The starting design is a 66-residue minibinder of three helices, set against an M15 family metallopeptidase from Hyphomicrobiales. Its first and third helices make most of the contact. All structures here are computer models, and every effect on binding is a prediction drawn from them, not a measurement.

Target sequence: MTDLSTAMRAMIDQKFVASQRYKDQQHRANIEGAHADILEFGKRLVTRMRKQGVPLFILNCVRGEAAQEEYYRTGMSRAKYGQSAHNFGMAVDIIHGRKAYDLDRKSWDLLGHIGKEISVQAGIPITWGGDFISLWDPAHWELKEWRKMSQGLKPFP

Starting binder sequence: MSKKFKEDLKELVEIYYGKLGPEIPDEVFDEIIEKALKSGPETQEEFYKRAKKEVEKFRKKDEEEE

Predicted starting complex, target first:
């Protein structure tokens, strides 16, 4: 309990939550055509944490061919185009608007816990990147069955 | 470099840079991004950490020129 309270306090930034930069961050990611469930999940997580004074935002959502190929070529994604949930609008990357990735492990674990609670409450099955075995990716959230759901769909251009 | 990819990387640099002062020109942001990418990051988080290092190098150089 004390660790969870400390993890939350480490992420609070009330002044930044009120800032114009944080307001701009709320509209940054390309969400055009994204799956309604991942958008609802992302909105709930961001909103819940913002009400606690934690300025989360969606860094990435929809990622098309040109972007995905550059992520793959540079090594910043292990997925080729068509092999990422982002290519079907079924994933979001969510980070802190002031700290970016500079959260301690307890803070990331708290966000993972809260996101899983939201998944149950909203009835939206989710996989959290902090549970990935081969590459720890705690900002990443995707629809649990995105591979099955994307069968027969064309990835975003 | 695609526009979307570059914009994603710039956002990460701007988060850190904004903490330190917004006076660095866009061409310096481009240099920081390019140097951070050349170092071979394997995740966006690694890119962010390497970009922070490049920002600190720029700040040190800028202080010496003032």
């Amino acid at each position: 309990m004390t660790d969870l309270s400390t993890a939350m306090r480490a992420m609070i930034d009330q002044k930044f939550v009120a800032s114009q930069r944080y307001k701009d961050q709320q509209h940054r990611a390309n969400i055009e055509g994204a799956h309604a469930d991942i958008l609802e999940f992302g909105k709930r997580l961001v909103t819940r944490m913002r009400k606690q004074g934690v300025p989360l935002f969606i860094l990435n959502c929809v990622r098309g061919e040109a972007a995905q190929e550059e992520y793959y070529r540079t090594g910043m994604s292990r997925a080729k185009y068509g092999q990422s949930a982002h290519n079907f609008g079924m994933a979001v990357d969510i980070i802190h608007g002031r700290k970016a990735y500079d959260l301690d492990r307890k803070s990331w674990d708290l966000l993972g816990h809260i996101g899983k609670e939201i998944s149950v409450q909203a009835g939206i099955p989710i996989t959290w990147g902090g549970d990935f075995i081969s590459l720890w990716d705690p900002a990443h959230w995707e629809l649990k069955e995105w591979r099955k759901m994307s069968q027969g769909l064309k990835p975003f251009p | 470099m695609s526009k979307k990819f570059k914009e994603d990387l710039k956002e990460l640099v701007e988060i850190y840079y904004g903490k330190l002062g917004p006076e660095i020109p866009d061409e310096v942001f481009d240099e920081i991004i390019e140097k951070a990418l050349k170092s071979g990051p394997e995740t966006q988080e690694e890119f962010y950490k390497r970009a922070k290092k490049e920002v600190e190098k720029f700040r040190k150089k800028d202080e010496e020129e003032e």

Along the binder's first helix, Phe5 lies against the target's Glu70, Tyr71, Thr74 and Met76, while Asp8 and Glu11 form salt bridges with the target's Arg28. Farther along, Leu12 and Ile15 meet a patch that includes the target's Phe57, Leu59 and Ala100. From the third helix, Gln44 hydrogen-bonds to the target's Asn60, Tyr71 and Asp93, and Glu45, Tyr48 and Lys52 line the target loop carrying Tyr101 and Asp102. Each candidate is made from the best design so far, called the incumbent, and is compared with it.

The first candidate changes Phe47 to Met and Lys52 to Asp, both in the third helix. It scores far below the starting design, and no reliable bound structure emerges. Phe47 had rested on the target's Met76, and Lys52 had paired with its Asp102. Losing a rigid ring could loosen the packing, and placing an acid opposite an acid could cause repulsion, but the two effects cannot be separated here.

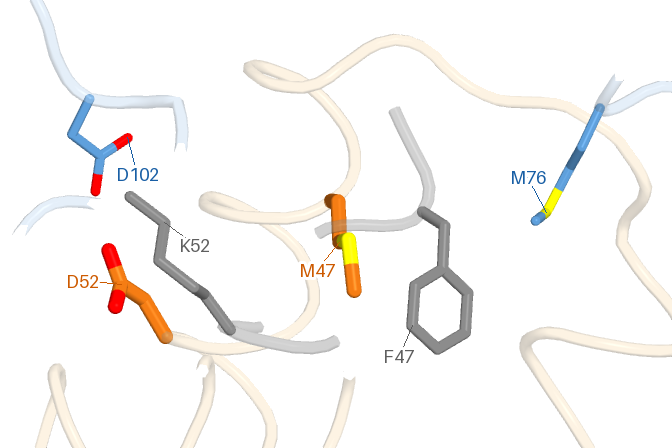
Phe47 to Met and Lys52 to Asp, overlaid on the earlier pose near the target's Met76 and Asp102, with old side chains gray, new ones orange and target residues blue. These views use one predicted model apiece and draw its polar contacts as dashes; the text counts only contacts that most of the models share.

Glu45 to Lys, made alone, also scores far below the incumbent and leaves the placement of the binder uncertain. This third-helix glutamate had lain against the target's Tyr101. Lysine has a chain that could pack similarly, so the charge reversal is a plausible cause, although the glutamate had no salt bridge to lose.

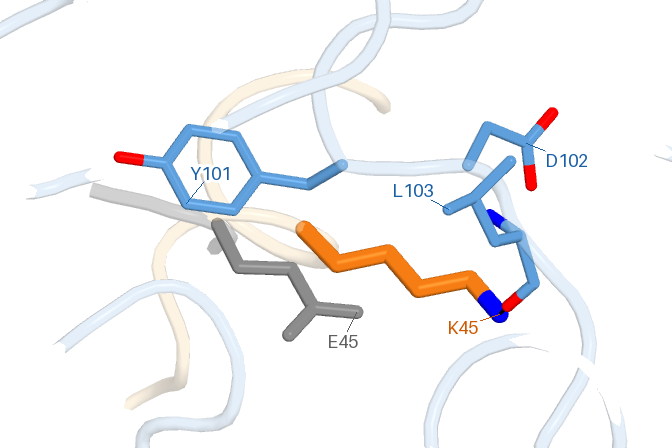
Glu45 to Lys, with the target's Tyr101, Asp102 and Leu103.

With Glu11 to Met and Gln44 to Asn, the score falls far below the incumbent's, again without a dependable pose. Methionine cannot keep Glu11's salt bridge to the target's Arg28. Asparagine retains the amide of Gln44 but is one carbon shorter, and may fall short of the target's Asn60, Tyr71 and Asp93. Either change could be responsible.

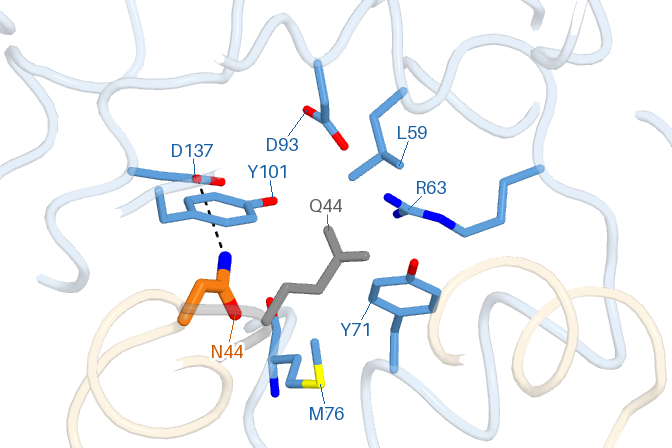
Gln44 to Asn, with target residues including Tyr71, Asp93 and Tyr101.

A candidate combining Leu9 to Glu and Glu14 to Asp in the first helix scores far below the incumbent, and the model cannot place it with confidence. Leu9 had packed against the target's Met76, whereas Glu14 only grazed its Arg21. A charge at a nonpolar contact is the likelier problem, though aspartate is also a poorer helix former than glutamate.

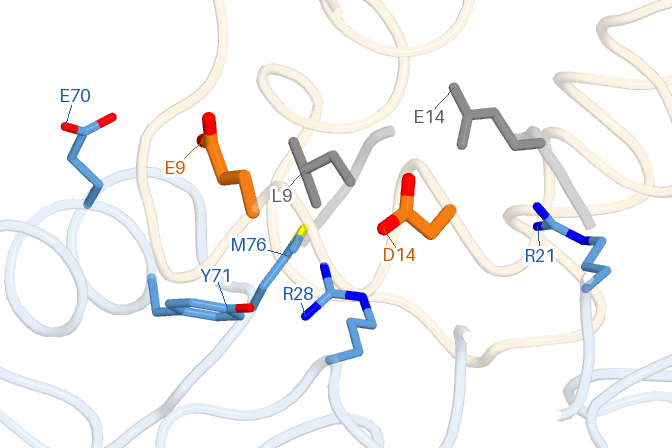
Leu9 to Glu and Glu14 to Asp, overlaid on the earlier pose near the target's Arg21, Arg28 and Met76.

Phe5 to Leu together with Ile15 to Thr lands far below the incumbent and yields no trustworthy complex. Both substitutions shrink a side chain that the first helix presses into the target. Leucine offers less surface to the target's Tyr71 and its neighbors, and threonine brings a hydroxyl to the spot where Ile15 met Phe57, Arg98 and Ala100. Weaker nonpolar packing at one or both sites is a reasonable inference.

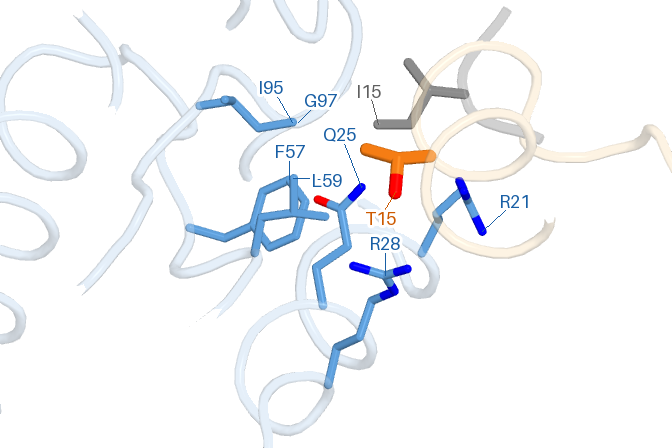
Ile15 to Thr, with target residues including Phe57, Leu59 and Ile95.

Pairing Glu14 to Asp with Tyr48 to Phe gives a score below the incumbent's. Position 14 still only brushes the target's Arg21. Tyr48 had lain along the target's Ala100, Tyr101 and Asp102 and hydrogen-bonded to the last of these, but the phenylalanine sits against Met76 instead. The binder's Gln44 also loses its bonds to the target's Asn60 and Tyr71. The rearrangement points toward position 48, without clearing the other substitution.

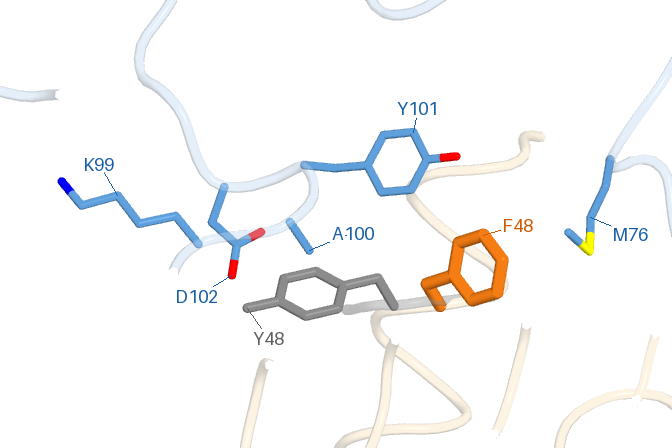
Tyr48 to Phe, with the target's Met76, Ala100, Tyr101 and Asp102.

The candidate carrying Phe5 to Glu and Glu11 to Asp scores far below the incumbent, with no credible pose. An acid replaces the ring that lay beside the target's Glu70, probably sacrificing packing and adding repulsion. At position 11, the shorter aspartate may also reach the target's Arg28 and Leu59 less well.

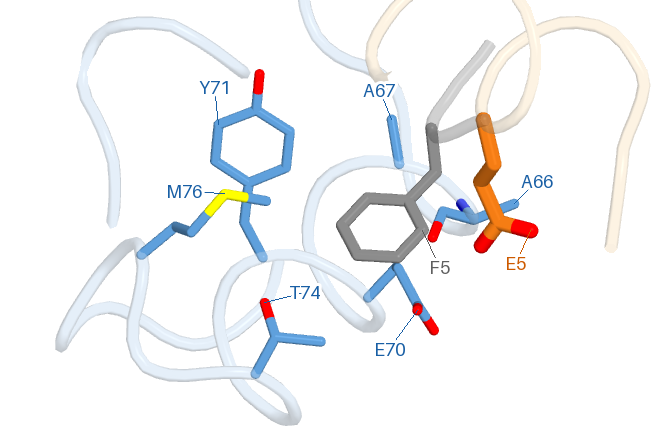
Phe5 to Glu, with target residues including Glu70, Tyr71, Thr74 and Met76.

Pro41 to Val, in the loop before the binder's third helix, scores below the incumbent. Proline had packed on the target's Met76, while valine makes only glancing contact with Thr74, Gly75 and Met76. The binder's Leu12 also comes away from the target's Leu59, and Gln44 loses its bond to the target's Tyr71. Proline restricts the backbone, so it may help to position the neighboring helices.

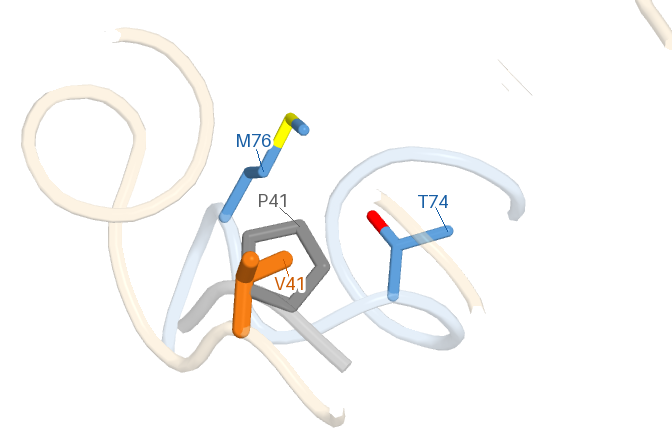
Pro41 to Val, with the target's Thr74 and Met76.

Lys19 to Gln, toward the end of the first helix, scores above the incumbent. Lysine had packed against the target's Arg98, bringing like charges together. Glutamine keeps the packing and adds a hydrogen bond to that arginine's backbone. Both the new bond and the removal of a positive charge may help. This candidate becomes the incumbent, and Gln19 is carried forward.

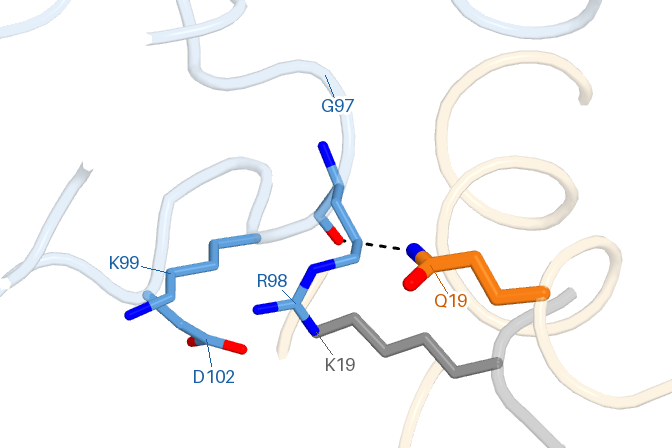
Lys19 to Gln, with the target's Gly97, Arg98, Lys99 and Asp102.

Gln44 to Met scores about level with the new incumbent and is not kept. In the incumbent's model, Gln44 hydrogen-bonds to the target's Asn60 and Tyr71 and packs on Tyr71 and Tyr101. Methionine gives up the bonds, keeps the packing and adds contact with the target's Met76, while the binder's Lys4 picks up a bond to Asn60. A flexible chain of similar size can apparently make up for the missing amide.

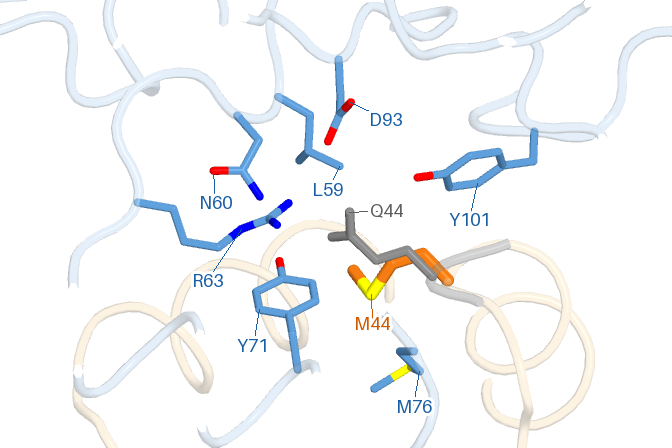
Gln44 to Met, with target residues including Asn60, Tyr71, Met76 and Tyr101.

At the same position, Gln44 to Tyr scores far below the incumbent. Tyrosine hydrogen-bonds to the target's Tyr71 and touches the same residues as methionine did, but the binder shifts. Its Ser2, Phe5 and Asp8 lose their packing on the target's Ala66, Met76 and Tyr71, respectively. The ring seems too bulky for the site, making its local contacts at the expense of the first helix.

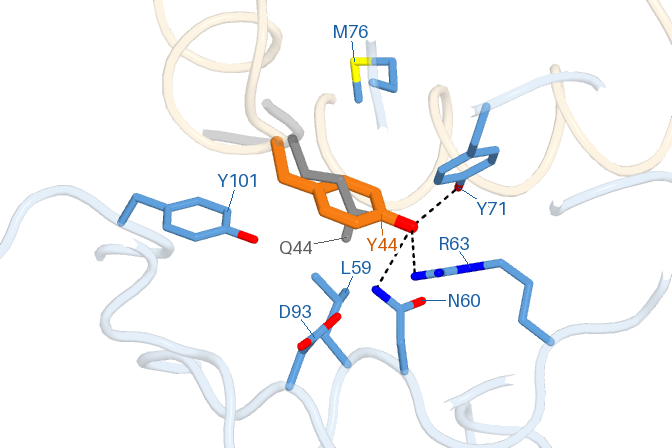
Gln44 to Tyr, with target residues including Asn60, Tyr71, Met76 and Tyr101.

Glu45 to Val with Tyr48 to Phe drops the score far below the incumbent's. Valine still meets the target's Tyr101 and adds Pro138, and phenylalanine lies along Ala100, Tyr101 and Asp102. These local contacts do not explain the loss. Farther away, the binder's Asp8 gains a salt bridge to the target's Arg28 but loses its hold on Tyr71, which suggests that the binder is seated differently.

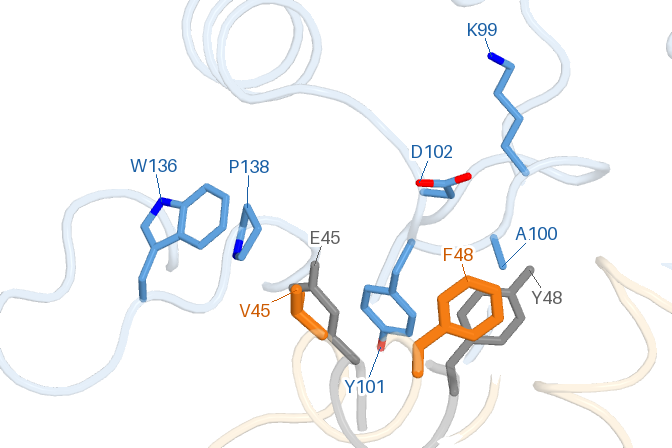
Tyr48 to Phe and Glu45 to Val, with target residues including Ala100, Tyr101, Asp102 and Pro138.

Leu9 to Ile and Glu14 to Lys together score below the incumbent. Isoleucine keeps the contact with the target's Met76. Lysine packs against the target's Arg21, replacing a backbone hydrogen bond that Glu14 makes in the incumbent. The binder's Glu11 gains contacts, including a salt bridge to Arg21, but Gln19 loses its bond to the target's Arg98, and Leu37 in the second helix leaves Met76. A positive charge beside arginine may be unfavorable, or the branched isoleucine may disturb the helix packing.

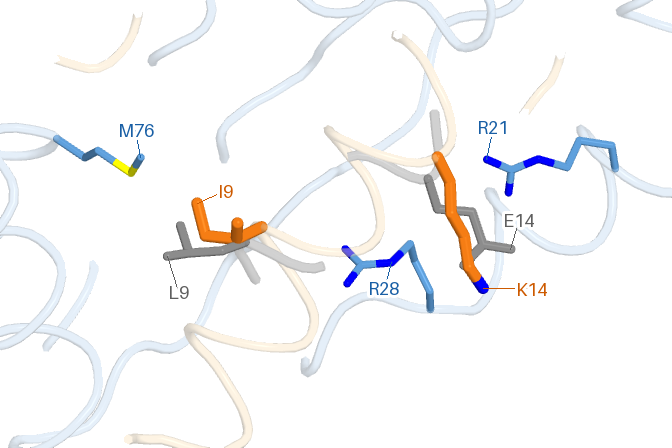
Glu14 to Lys and Leu9 to Ile, with the target's Arg21, Arg28 and Met76.

The combination of Glu45 to Arg and Lys52 to Phe scores far below the incumbent and has no convincing bound structure. Phenylalanine cannot maintain the salt bridge to the target's Asp102, and arginine puts a positive charge beside the target's Tyr101. The result echoes that of Glu45 to Lys, though here either substitution could contribute.

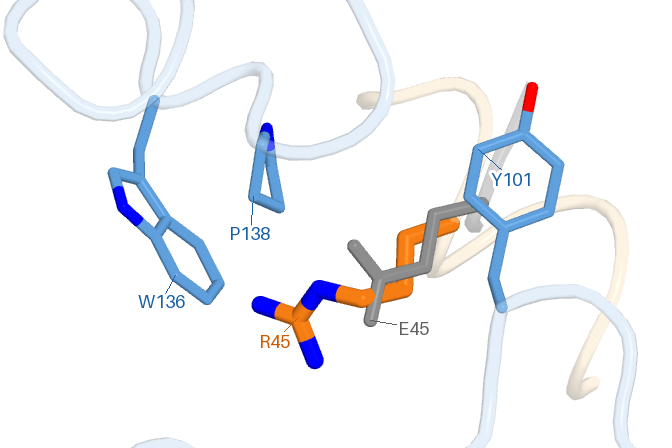
Glu45 to Arg, with the target's Tyr101, Trp136 and Pro138.

Lys4 to Gln with Glu11 to Val, both in the first helix, lifts the score above the incumbent's. Glutamine still packs on the target's Ala67 and adds hydrogen bonds to the backbone of Val62 and Gly64. Valine gives up the salt bridge to the target's Arg28 but packs against that residue, Leu59 and now Phe57, and the binder's Glu7 takes over the pairing with Arg28. The salt bridge from position 11 is therefore dispensable in this setting, and a compact nonpolar group seems to suit the patch. Neither substitution can be credited alone, and both pass into the new incumbent.

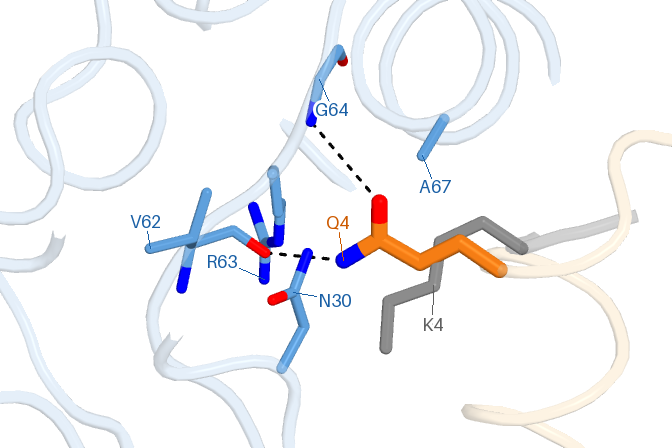
Lys4 to Gln, with target residues including Val62, Gly64 and Ala67.

A candidate with Gln19 to Glu and Glu42 to Lys scores above that incumbent. Glutamate exchanges the backbone hydrogen bond and packing at the target's Arg98 for a salt bridge. Position 42, in the binder's loop, only skims the target's Gly75 and Met76 before and after. Elsewhere, the backbone of the binder's Ile15 bonds to the target's Arg21, and Gln44 recovers a bond to Tyr71 that it lacked in the incumbent. The salt bridge is the more evident explanation, since position 19 has now improved from positive to neutral to negative opposite an arginine, but Lys42 may share in the gain. Both substitutions are carried forward.

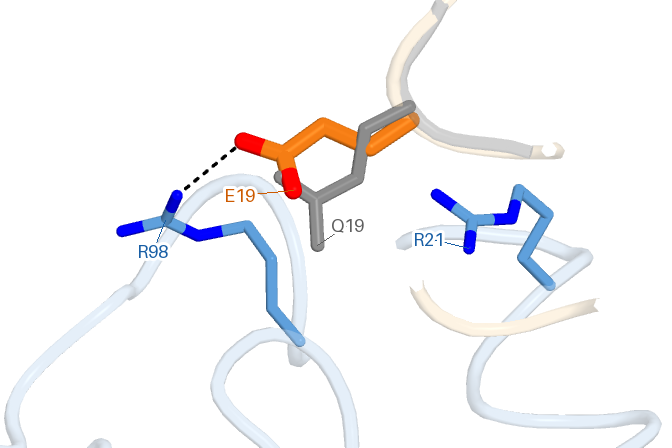
Gln19 to Glu, with the target's Arg21 and Arg98.

Thr43 to Asn leaves the score essentially unchanged, and the incumbent stays. Threonine, in the loop leading into the third helix, had packed on the target's Leu135, whereas asparagine lies loosely near Gly75 and Met76. The Leu135 contact appears to contribute little.

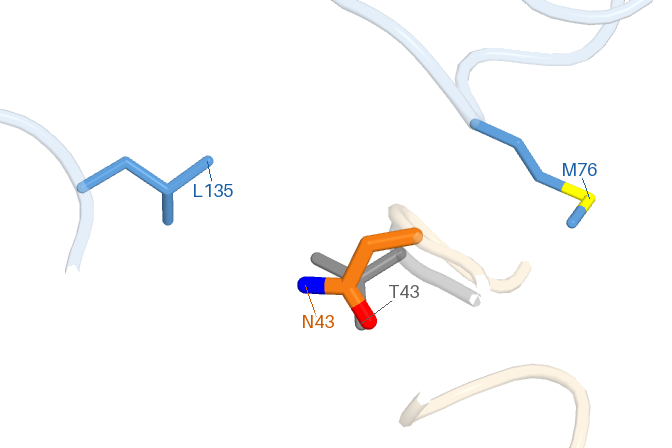
Thr43 to Asn, with the target's Met76 and Leu135.

Tyr48 to Phe, this time alone, scores below the incumbent. The ring keeps its contact with the target's Ala100 but loses Tyr101. The binder's Phe5 and Pro41 also lose their packing on the target's Ala67 and Met76, respectively. Tyr48 makes no hydrogen bond to the target in this incumbent, so a broken bond cannot account for the result. The hydroxyl may instead help to seat the ring, which would fit the decline of every candidate carrying Phe48.

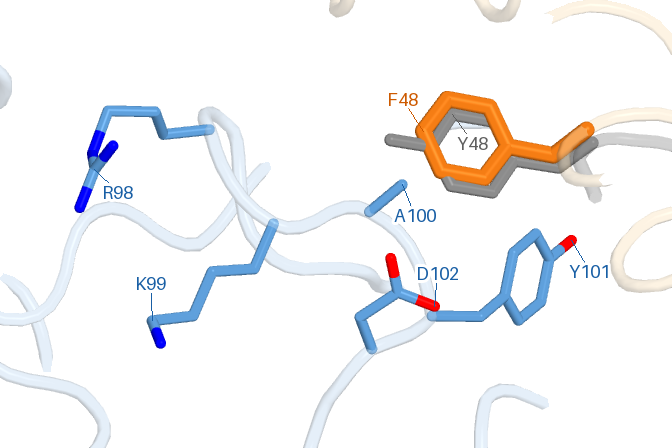
Tyr48 to Phe, with target residues including Ala100, Tyr101 and Asp102.

The best design overall is thus the incumbent bearing Lys4 to Gln, Glu11 to Val, Lys19 to Glu (by way of Gln) and Glu42 to Lys. It scores far above the starting design, and its interface is predicted with confidence.

Final binder sequence: MSKQFKEDLKVLVEIYYGELGPEIPDEVFDEIIEKALKSGPKTQEEFYKRAKKEVEKFRKKDEEEE

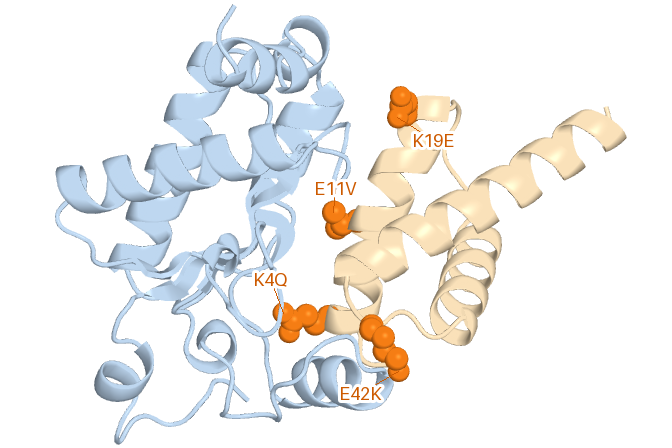
The final complex, with the target pale blue, the binder pale orange and the side chains that differ from the start as orange spheres.

Against this target, the predictions favor a binder that covers the nonpolar patches and complements the charges around them. Phe5, Leu9, Pro41 and Phe47 gather around the target's Met76, and Val11, Leu12 and Ile15 cover the region of Phe57 and Leu59. Candidates that make this packing smaller or charged fare poorly, although most of that evidence comes from paired substitutions. Position 44 suits a flexible side chain of medium length, glutamine or methionine, beside the target's Tyr71. Along the target's Tyr101 loop, the preferred binder residues are Glu45, Tyr48 and Lys52, the last paired with Asp102.

At the edges, the best design uses an amide at position 4 to meet exposed target backbone, acids at positions 7 and 14 to meet the target's Arg28, and an acid at position 19 to meet its Arg98. Position 43 appears to tolerate another small polar residue. The substitutions with the clearest predicted cost, and so the ones to avoid, are a positive charge at position 45, a bulky ring at 44, replacement of the proline at 41 and removal of the hydroxyl at 48.